# Substitutions in an antibody Fv against a ChrR-like cupin

The target is a bacterial ChrR-like cupin domain-containing protein: MTTSEEIMAQYVATEARVDRMRDKYALEEGYISEDSSPWVPFVPNVFIKHLTFDVRGSSAANVLWVQEGGTLGRHRHRGPVSGYVLEGSWRYLEYDWVGKPGDFVRESPGRSHTLYSEHGMKTMFWLNGPLEFLDEEDRVMETVDVFWFIDHYENYCRENGLKSNERLYL

The starting Fv, numbered sequentially along its heavy (HC) and light (LC) chains, is: VH: EVQLVQSGAEVKKPGASVKVSCKASGYTFTDYAIHWVRQAPGQGLEWIGGIILLYDETFYRRKFQGRVTMTADTSTSTVYMELSSLRSEDTAVYYCARSPLRSSRLSYWGQGTLVTVSS VL: DVQVTQSPSSLSASVGDRVTITCRSSESISNPFSSNPFSWYLHKPGKAPQLLIYEAKILKSGVPDRFSGSGSGTDFTLTISSLQPEDFATYYCQQYDYQDSTFGQGTKVEIK

This is the structural model for those sequences.
Amino acid sequence: MTTSEEIMAQYVATEARVDRMRDKYALEEGYISEDSSPWVPFVPNVFIKHLTFDVRGSSAANVLWVQEGGTLGRHRHRGPVSGYVLEGSWRYLEYDWVGKPGDFVRESPGRSHTLYSEHGMKTMFWLNGPLEFLDEEDRVMETVDVFWFIDHYENYCRENGLKSNERLYL
Amino acid sequence: EVQLVQSGAEVKKPGASVKVSCKASGYTFTDYAIHWVRQAPGQGLEWIGGIILLYDETFYRRKFQGRVTMTADTSTSTVYMELSSLRSEDTAVYYCARSPLRSSRLSYWGQGTLVTVSS
Amino acid sequence: DVQVTQSPSSLSASVGDRVTITCRSSESISNPFSSNPFSWYLHKPGKAPQLLIYEAKILKSGVPDRFSGSGSGTDFTLTISSLQPEDFATYYCQQYDYQDSTFGQGTKVEIK
Repeated sequence: MTTSEEIMAQYVATEARVDRMRDKYALEEGYISEDSSPWVPFVPNVFIKHLTFDVRGSSAANVLWVQEGGTLGRHRHRGPVSGYVLEGSWRYLEYDWVGKPGDFVRESPGRSHTLYSEHGMKTMFWLNGPLEFLDEEDRVMETVDVFWFIDHYENYCRENGLKSNERLYL
Repeated sequence: EVQLVQSGAEVKKPGASVKVSCKASGYTFTDYAIHWVRQAPGQGLEWIGGIILLYDETFYRRKFQGRVTMTADTSTSTVYMELSSLRSEDTAVYYCARSPLRSSRLSYWGQGTLVTVSS
Repeated sequence: DVQVTQSPSSLSASVGDRVTITCRSSESISNPFSSNPFSWYLHKPGKAPQLLIYEAKILKSGVPDRFSGSGSGTDFTLTISSLQPEDFATYYCQQYDYQDSTFGQGTKVEIK
């Protein structure tokens, strides 16, 4: 066996081991088509398309659709959040920047902000941990976590005669 | 650049029906609701109902239930309001207006369509 | 159905005056995530109505800041801080819900 043949044999054995581990332990790959997850009403002028529920990680991915003139009330995240702007524009009232298509937003946990979109927007968010919605005195009115998002999605499906899409669950 | 363009004025006899069109442009047609509001001579604004294509929903003020039908043609981005069993008190300017899907705040309005009901 | 009572039905004012119009609804609409579903419109003869204020106090983009809205629950107010010539019109309030909407009967603002 030459040095090239020895290297190839080791590579094949390594890949076979990795394949067995993936087949045994990895989560199933997912594909979520645009029309397989509905726009679920959240609050007036705000809708959520659910993409992923990760109960074990206490995280979720969704698209937030805010229609023109809409707001998402003051809230804070208890985990890191990433966002990628797909359409339109929006800002947090507390900051000077405006998110535009193609922009990436990274949010540190613990900051409170109020979202406003003058002309409407769609932004994909990856959310870790819960959101806490606040009243004018900074008291928590509602906690929204992965279980809340699951209930929100499943209740909508049940109320509208839709079959739940198991591919959303990790 | 959001525009709502309505069909022209109509004169009808009592007992007839009228169908008013509202052609939308400048936005994704199914992303917003269309509502209808009328104003009779010397009167205030009166909400009639609305249509949401994304959720396949229509909703009508109770007063108009059974007389009004709202439909849409997505290929032409046009909403229609049909009001049947017309009476003289149905004489009004009829407006279409766009709102967010789960709201009745009316941000953009058509030019209005005068419907006159006379014998 | 919700009843919305608007007052006054008309008023006379001069350019520069402060104008106040009020609306009261027969019931409050509440939602744990939302603000007040209440709007104000301006309407001139021969033109379509124009949205001024929504969610009781949010000024529509492009509307001058002399217009302001306040109130909550069942009592709402539109204020014009310094009336301009273009502000002589009829004003309507609206309480809205998901599948229903009620306008006040209107307030005509006339030149004195």

All structures and outcomes here are a model's predictions, plausible but untested by experiment.

## The loops around target Trp65, Gln67 and Glu68

The first mutant has arginine in place of HC Asp31 and leucine in place of LC Ser61, and it scores far below its parent, the best design so far. In the parent, HC Asp31 rests on target Trp65 and hydrogen-bonds through its backbone to Gln67, while LC Ser61 bonds to target Glu118. One substitution reverses a charge and the other removes a hydroxyl. Either could explain why the model finds no reliable binding position.

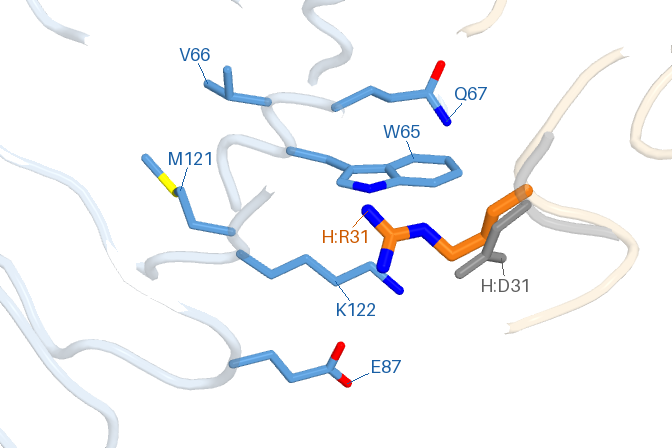
Arginine (orange) in place of HC Asp31 (gray), overlaid on the parent's pose near target Trp65, Gln67 and Lys122 (blue). Throughout, dashed lines are the polar contacts of just the one model drawn; some don't hold up in repeat predictions, and the text doesn't count them.

With valine in place of HC Leu54 and glutamine in place of HC Arg105, the modelled interaction gets much weaker. HC Leu54 lies against target Trp65, and HC Arg105 hydrogen-bonds to the backbone of target Glu68. The shorter replacements may fail to reach these partners, though the mutant's placement is too uncertain to tell.

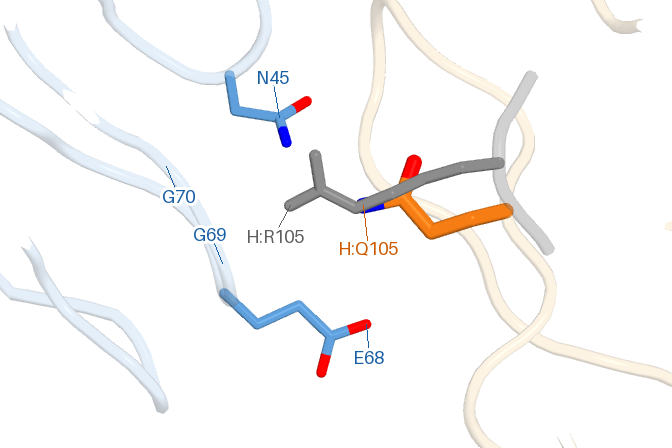
Glutamine in place of HC Arg105, near target Asn45, Glu68 and Gly69.

Alanine in place of HC Arg102, with serine in place of HC Arg105, is predicted to bind far worse. HC Arg102 covers target Pro41 and Phe47 in the parent. Trimming both arginines probably sacrifices that packing and the bond to target Glu68, and no convincing complex emerges.

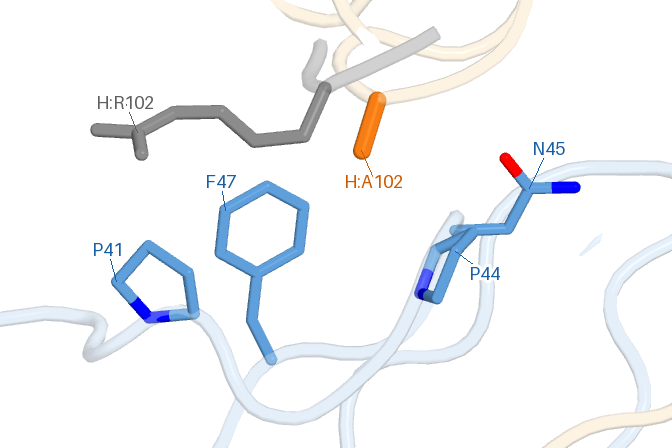
Alanine in place of HC Arg102, beside target Pro41 and Phe47.

A mutant with leucine in place of HC Pro100 and histidine in place of LC Phe33 is much less likely to bind, by the model. HC Pro100 sits against target Asn45 and Gln67, while LC Phe33 occupies a largely hydrophobic patch including target Phe42, Val43, Phe133 and Trp148. The new contacts are unresolved, but histidine may be too polar for that patch, or leucine may fit the heavy-chain loop poorly.

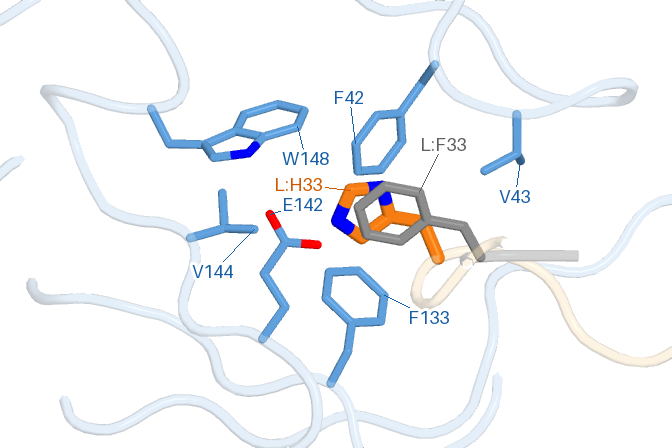
Histidine in place of LC Phe33, among target Phe42, Val43, Phe133 and Trp148.

Asparagine in place of HC Pro100, with isoleucine in place of HC Leu101, scores above the parent. Unlike proline, asparagine offers a side-chain amide, and HC Asn100 hydrogen-bonds to target Asn45 and the Glu68 backbone. HC Ile101 preserves leucine's packing against target Phe47 and Trp65 and its backbone bond to Gln67.

Elsewhere, HC Asp31 gains a salt bridge to target Lys122 while nearing the like-charged Glu87, and HC Tyr55 and HC Arg105 lose some packing. The new polar bonds plausibly outweigh these costs, although neither substitution is tested alone. Both carry forward.

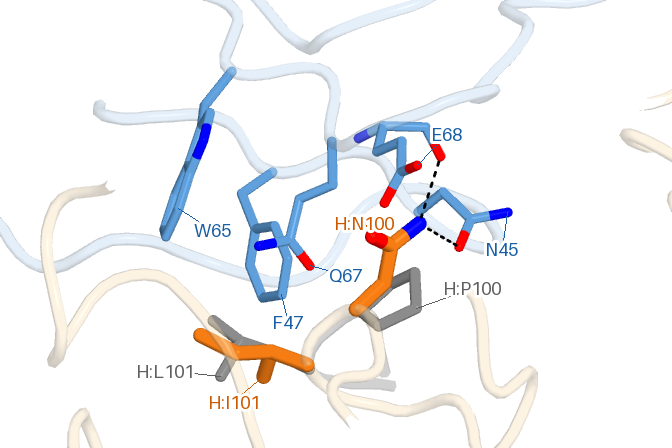
Asparagine in place of HC Pro100 and isoleucine in place of HC Leu101, with target Asn45, Phe47, Trp65 and Gln67.

## The aromatic surface at target Trp39, Phe47 and Trp65

Methionine in place of HC Leu54 and isoleucine in place of HC Ser107 make the modelled interaction far weaker. In this parent, HC Leu54 touches both Trp39 and Trp65 of the target, and HC Ser107 hydrogen-bonds to target Glu68. Isoleucine has no hydroxyl to offer, and flexible methionine may pack less snugly, but there is no dependable pose in which to check.

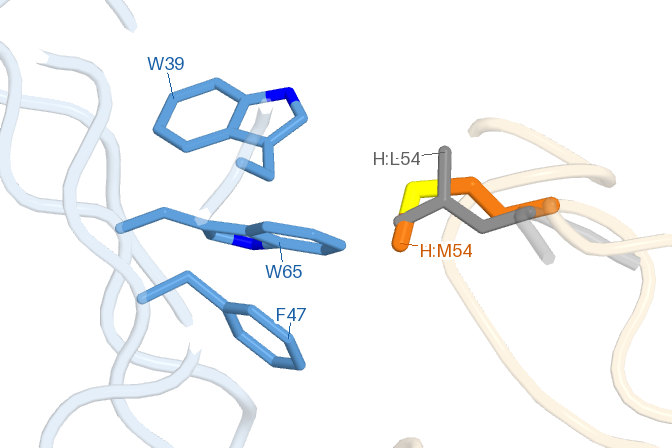
Methionine in place of HC Leu54, near target Trp39, Phe47 and Trp65.

With threonine in place of HC Arg102 and aspartate in place of LC Asn31, the Fv is predicted to bind better. HC Arg102 has no consistent partner in the current parent, whereas the compact threonine lies against target Phe47 and hydrogen-bonds to the Asn45 backbone. LC position 31 makes no lasting contact before or after, so threonine is the likelier contributor, though an indirect effect of the aspartate remains possible. This mutant becomes the parent.

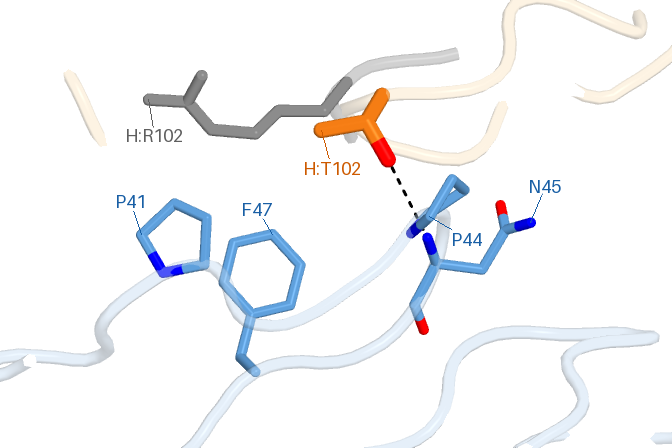
Threonine in place of HC Arg102, beside target Asn45 and Phe47.

Asparagine in place of HC Asp31, with leucine in place of HC Tyr32, scores far below the parent. Neutral asparagine cannot keep the salt bridge to target Lys122. Leucine lacks the ring and hydroxyl of HC Tyr32, which leans on target Gln67 and bonds to the Glu68 backbone. Either loss may be why the model cannot settle on a complex.

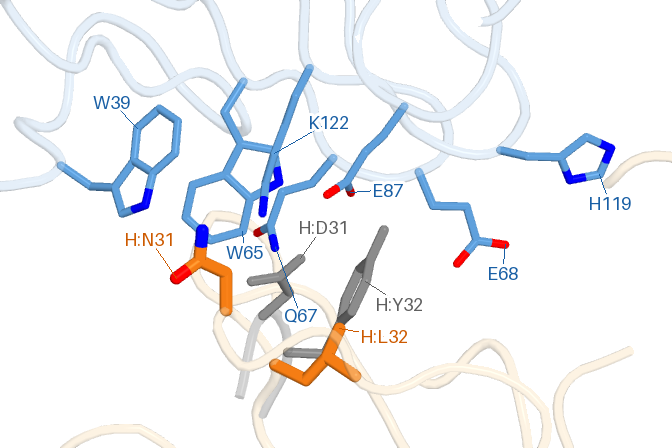
Asparagine in place of HC Asp31 and leucine in place of HC Tyr32, overlaid on the parent's pose near target Gln67, Glu68 and Lys122.

Putting methionine in place of HC Asp31 and isoleucine in place of LC Ser61 makes binding much less likely, by the model. The parent residues pair with target Lys122 and Glu118, respectively. The mutant's position is uncertain, but hydrophobic side chains are presumably poor partners for these charged groups.

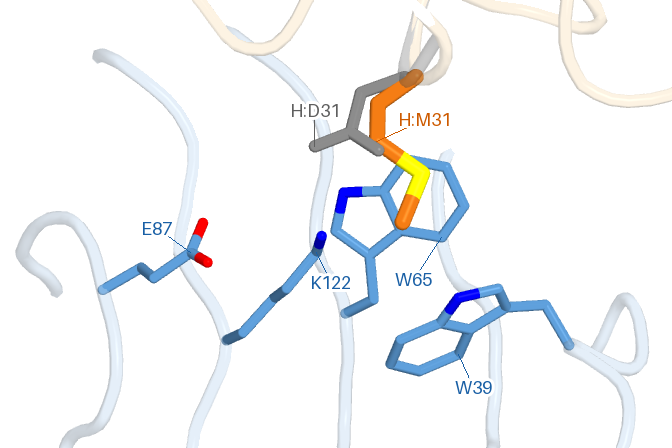
Methionine in place of HC Asp31, overlaid on the parent's pose near target Trp65, Glu87 and Lys122.

Proline in place of HC Tyr55, with glutamine in place of HC Tyr108, is predicted to bind worse. Both tyrosines only graze the target in the parent. HC Pro55 makes no stable contact, while HC Gln108 gains a hydrogen bond to target Glu68 and LC Phe33 picks up target Val43. These contacts do not explain the decline; proline may distort the CDR-H2 loop.

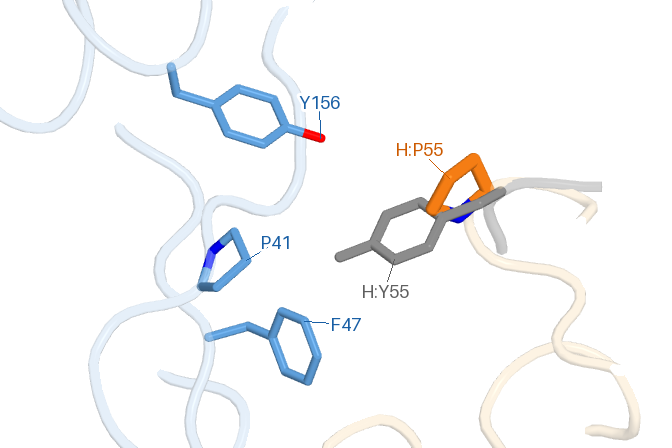
Proline in place of HC Tyr55, near target Pro41, Phe47 and Tyr156.

With methionine in place of HC Asp31 and arginine in place of HC Asn100, the modelled interaction weakens sharply. Methionine again cannot pair with target Lys122, and arginine may be too long for the site where HC Asn100 bonds to target Asn45 and Glu68. The model offers no trustworthy arrangement for this mutant.

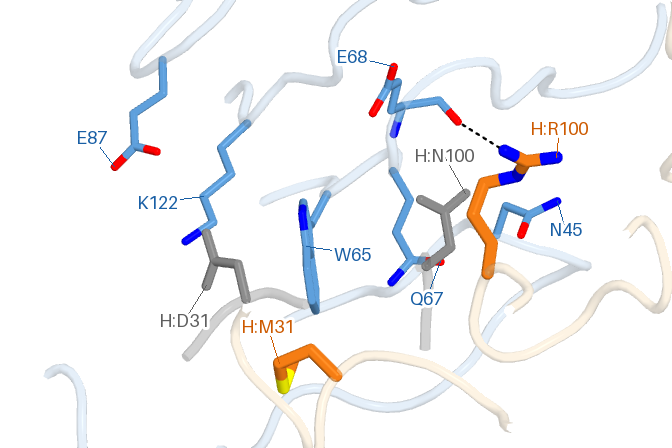
Methionine in place of HC Asp31 and arginine in place of HC Asn100, with target Asn45, Trp65, Glu68 and Lys122.

Tyrosine in place of HC Leu54, with asparagine in place of LC Tyr54, scores far below the parent. Where leucine touches target Trp39 and Trp65, HC Tyr54 only brushes Trp39. The LC framework position stays marginal at target Gly69. The Fv shifts, gaining contacts in CDR-H3 but losing the HC Asp31 salt bridge and the packing of HC Tyr32. A poor fit of tyrosine against the tryptophans is one possible cause.

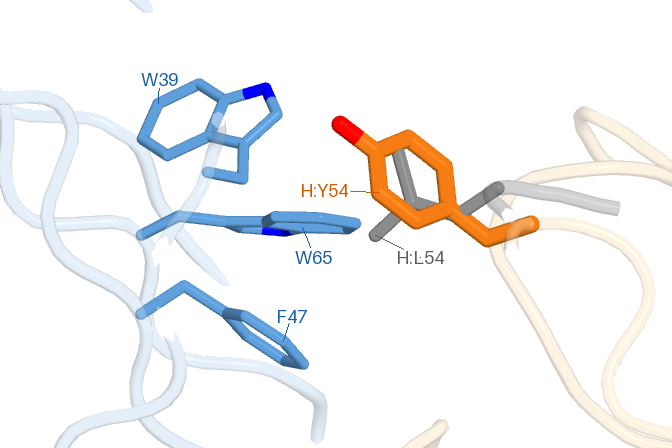
Tyrosine in place of HC Leu54, near target Trp39, Phe47 and Trp65.

## Target Glu68 and the surface around Pro44

Given leucine in place of HC Asp31 and asparagine in place of HC Arg98, the Fv is predicted to bind much worse. The parent residues form salt bridges with target Lys122 and Glu68, respectively. Removing both charges may be what leaves the mutant without a well-defined position.

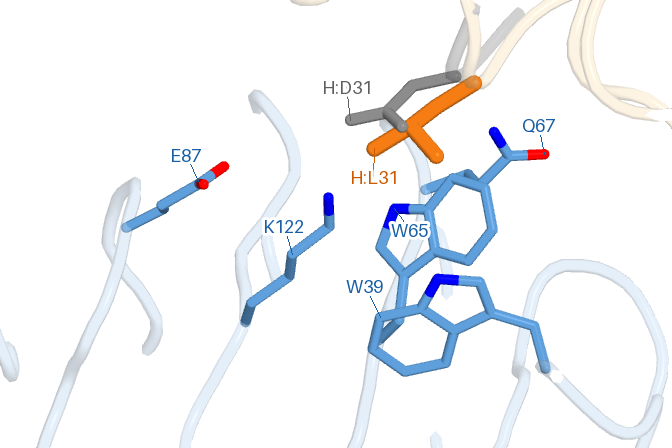
Leucine in place of HC Asp31, overlaid on the parent's pose near target Trp65, Gln67 and Lys122.

Another mutant combines valine in place of HC Asp31, tyrosine in place of HC Arg98, histidine in place of HC Arg105 and tryptophan in place of LC Phe33. By the model, it is far less likely to bind. It gives up the same salt-bridging residues and another partner of target Glu68. LC Phe33 only skims target Pro44 in this parent, and without a credible pose the effect of its larger replacement cannot be read.

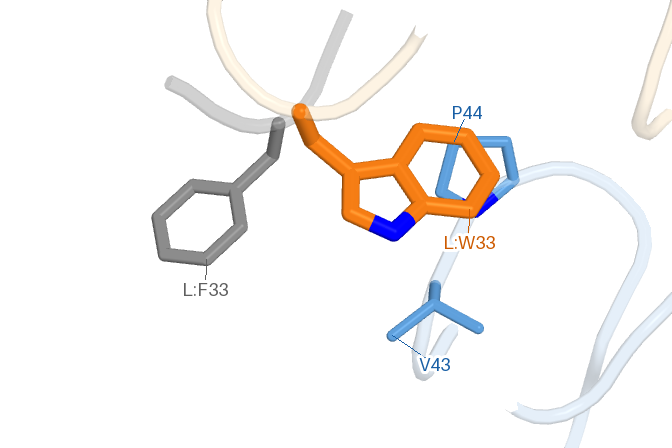
Tryptophan in place of LC Phe33, overlaid on the parent's pose beside target Val43 and Pro44.

With phenylalanine in place of HC Leu54, tyrosine in place of LC Ser35, leucine in place of LC Pro37 and arginine in place of LC Lys60, the modelled interaction gets stronger. Previously idle CDR-L1 positions now engage: LC Tyr35 lies on target Val43 and Pro44 and hydrogen-bonds to the backbones of Thr71 and Gly73, while LC Leu37 also meets target Pro44. HC Phe54 keeps leucine's contact with target Trp39 and Trp65, and LC Arg60 has no regular partner.

The Fv shifts, so that HC Arg105 bonds to target Asn45 and HC Tyr108 to target Glu68. HC Tyr32 loses its packing, and HC Asp31 leaves both Lys122 and Glu87 of the target, so that salt bridge appears dispensable here. The broader light-chain contact plausibly helps, but no substitution is isolated. All four carry forward.

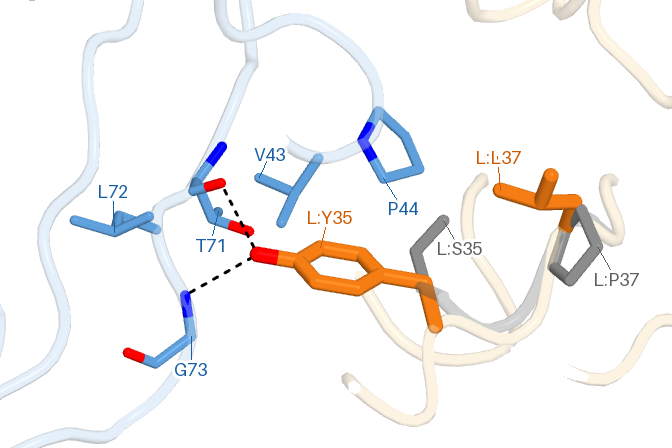
Tyrosine in place of LC Ser35 and leucine in place of LC Pro37, with the parent overlaid on the new pose, near target Val43, Pro44, Thr71 and Gly73.

A mutant with phenylalanine in place of HC Tyr32, glutamine in place of HC Asn100, aspartate in place of HC Arg105 and alanine in place of LC Ser34 scores far below the parent. HC Phe32 remains peripheral, and LC Ala34 still touches target Met141. HC Gln100 trades a hydrogen bond with target Asn45 for one with Gln67, HC Asp105 loses arginine's bonds to target Asn45 and Glu68, and HC Tyr108 loses its packing. The lost bonds, and perhaps repulsion between the aspartate and target Glu68, are likely causes.

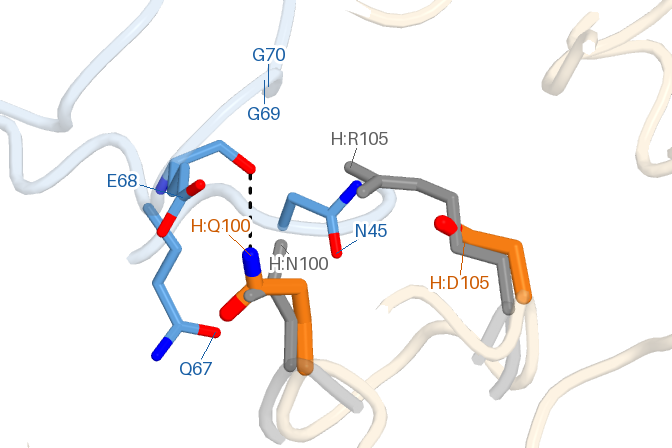
Glutamine in place of HC Asn100 and aspartate in place of HC Arg105, near target Asn45, Gln67 and Glu68.

## The whole interface

The best design carries HC Phe54, Asn100, Ile101 and Thr102 with LC Asp31, Tyr35, Leu37 and Arg60. Its interface is confidently modelled, and it is predicted to bind far better than the starting Fv: VH: EVQLVQSGAEVKKPGASVKVSCKASGYTFTDYAIHWVRQAPGQGLEWIGGIILFYDETFYRRKFQGRVTMTADTSTSTVYMELSSLRSEDTAVYYCARSNITSSRLSYWGQGTLVTVSS VL: DVQVTQSPSSLSASVGDRVTITCRSSESISDPFSYNLFSWYLHKPGKAPQLLIYEAKILRSGVPDRFSGSGSGTDFTLTISSLQPEDFATYYCQQYDYQDSTFGQGTKVEIK

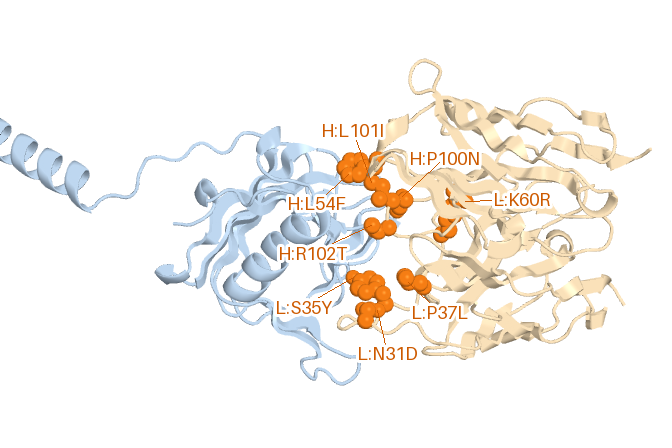
The final complex, with the target pale blue, the binder pale orange and side chains that differ from the start as orange spheres.

The predictions favor hydrogen-bonding partners for target Asn45, Gln67 and Glu68: compact asparagine and threonine at HC 100 and 102, supported by arginines at HC 98 and 105 and tyrosine at HC 108. Against target Trp39, Phe47 and Trp65, they favor hydrophobic residues, such as phenylalanine at HC 54 and isoleucine at HC 101. On the light chain, they favor LC Phe33 in the hydrophobic patch, LC Tyr35 and LC Leu37 over target Pro44, and LC Ser61 beside target Glu118.

They argue against replacing HC Asp31 or HC Arg105, since every mutant that does so scores far below its parent. Longer side chains at HC 100, hydrophobic replacements for hydrogen-bonding serines, and valine, methionine or tyrosine at HC 54 also appear only in mutants predicted to bind worse. Because substitutions always come in combination, each of these preferences remains an inference.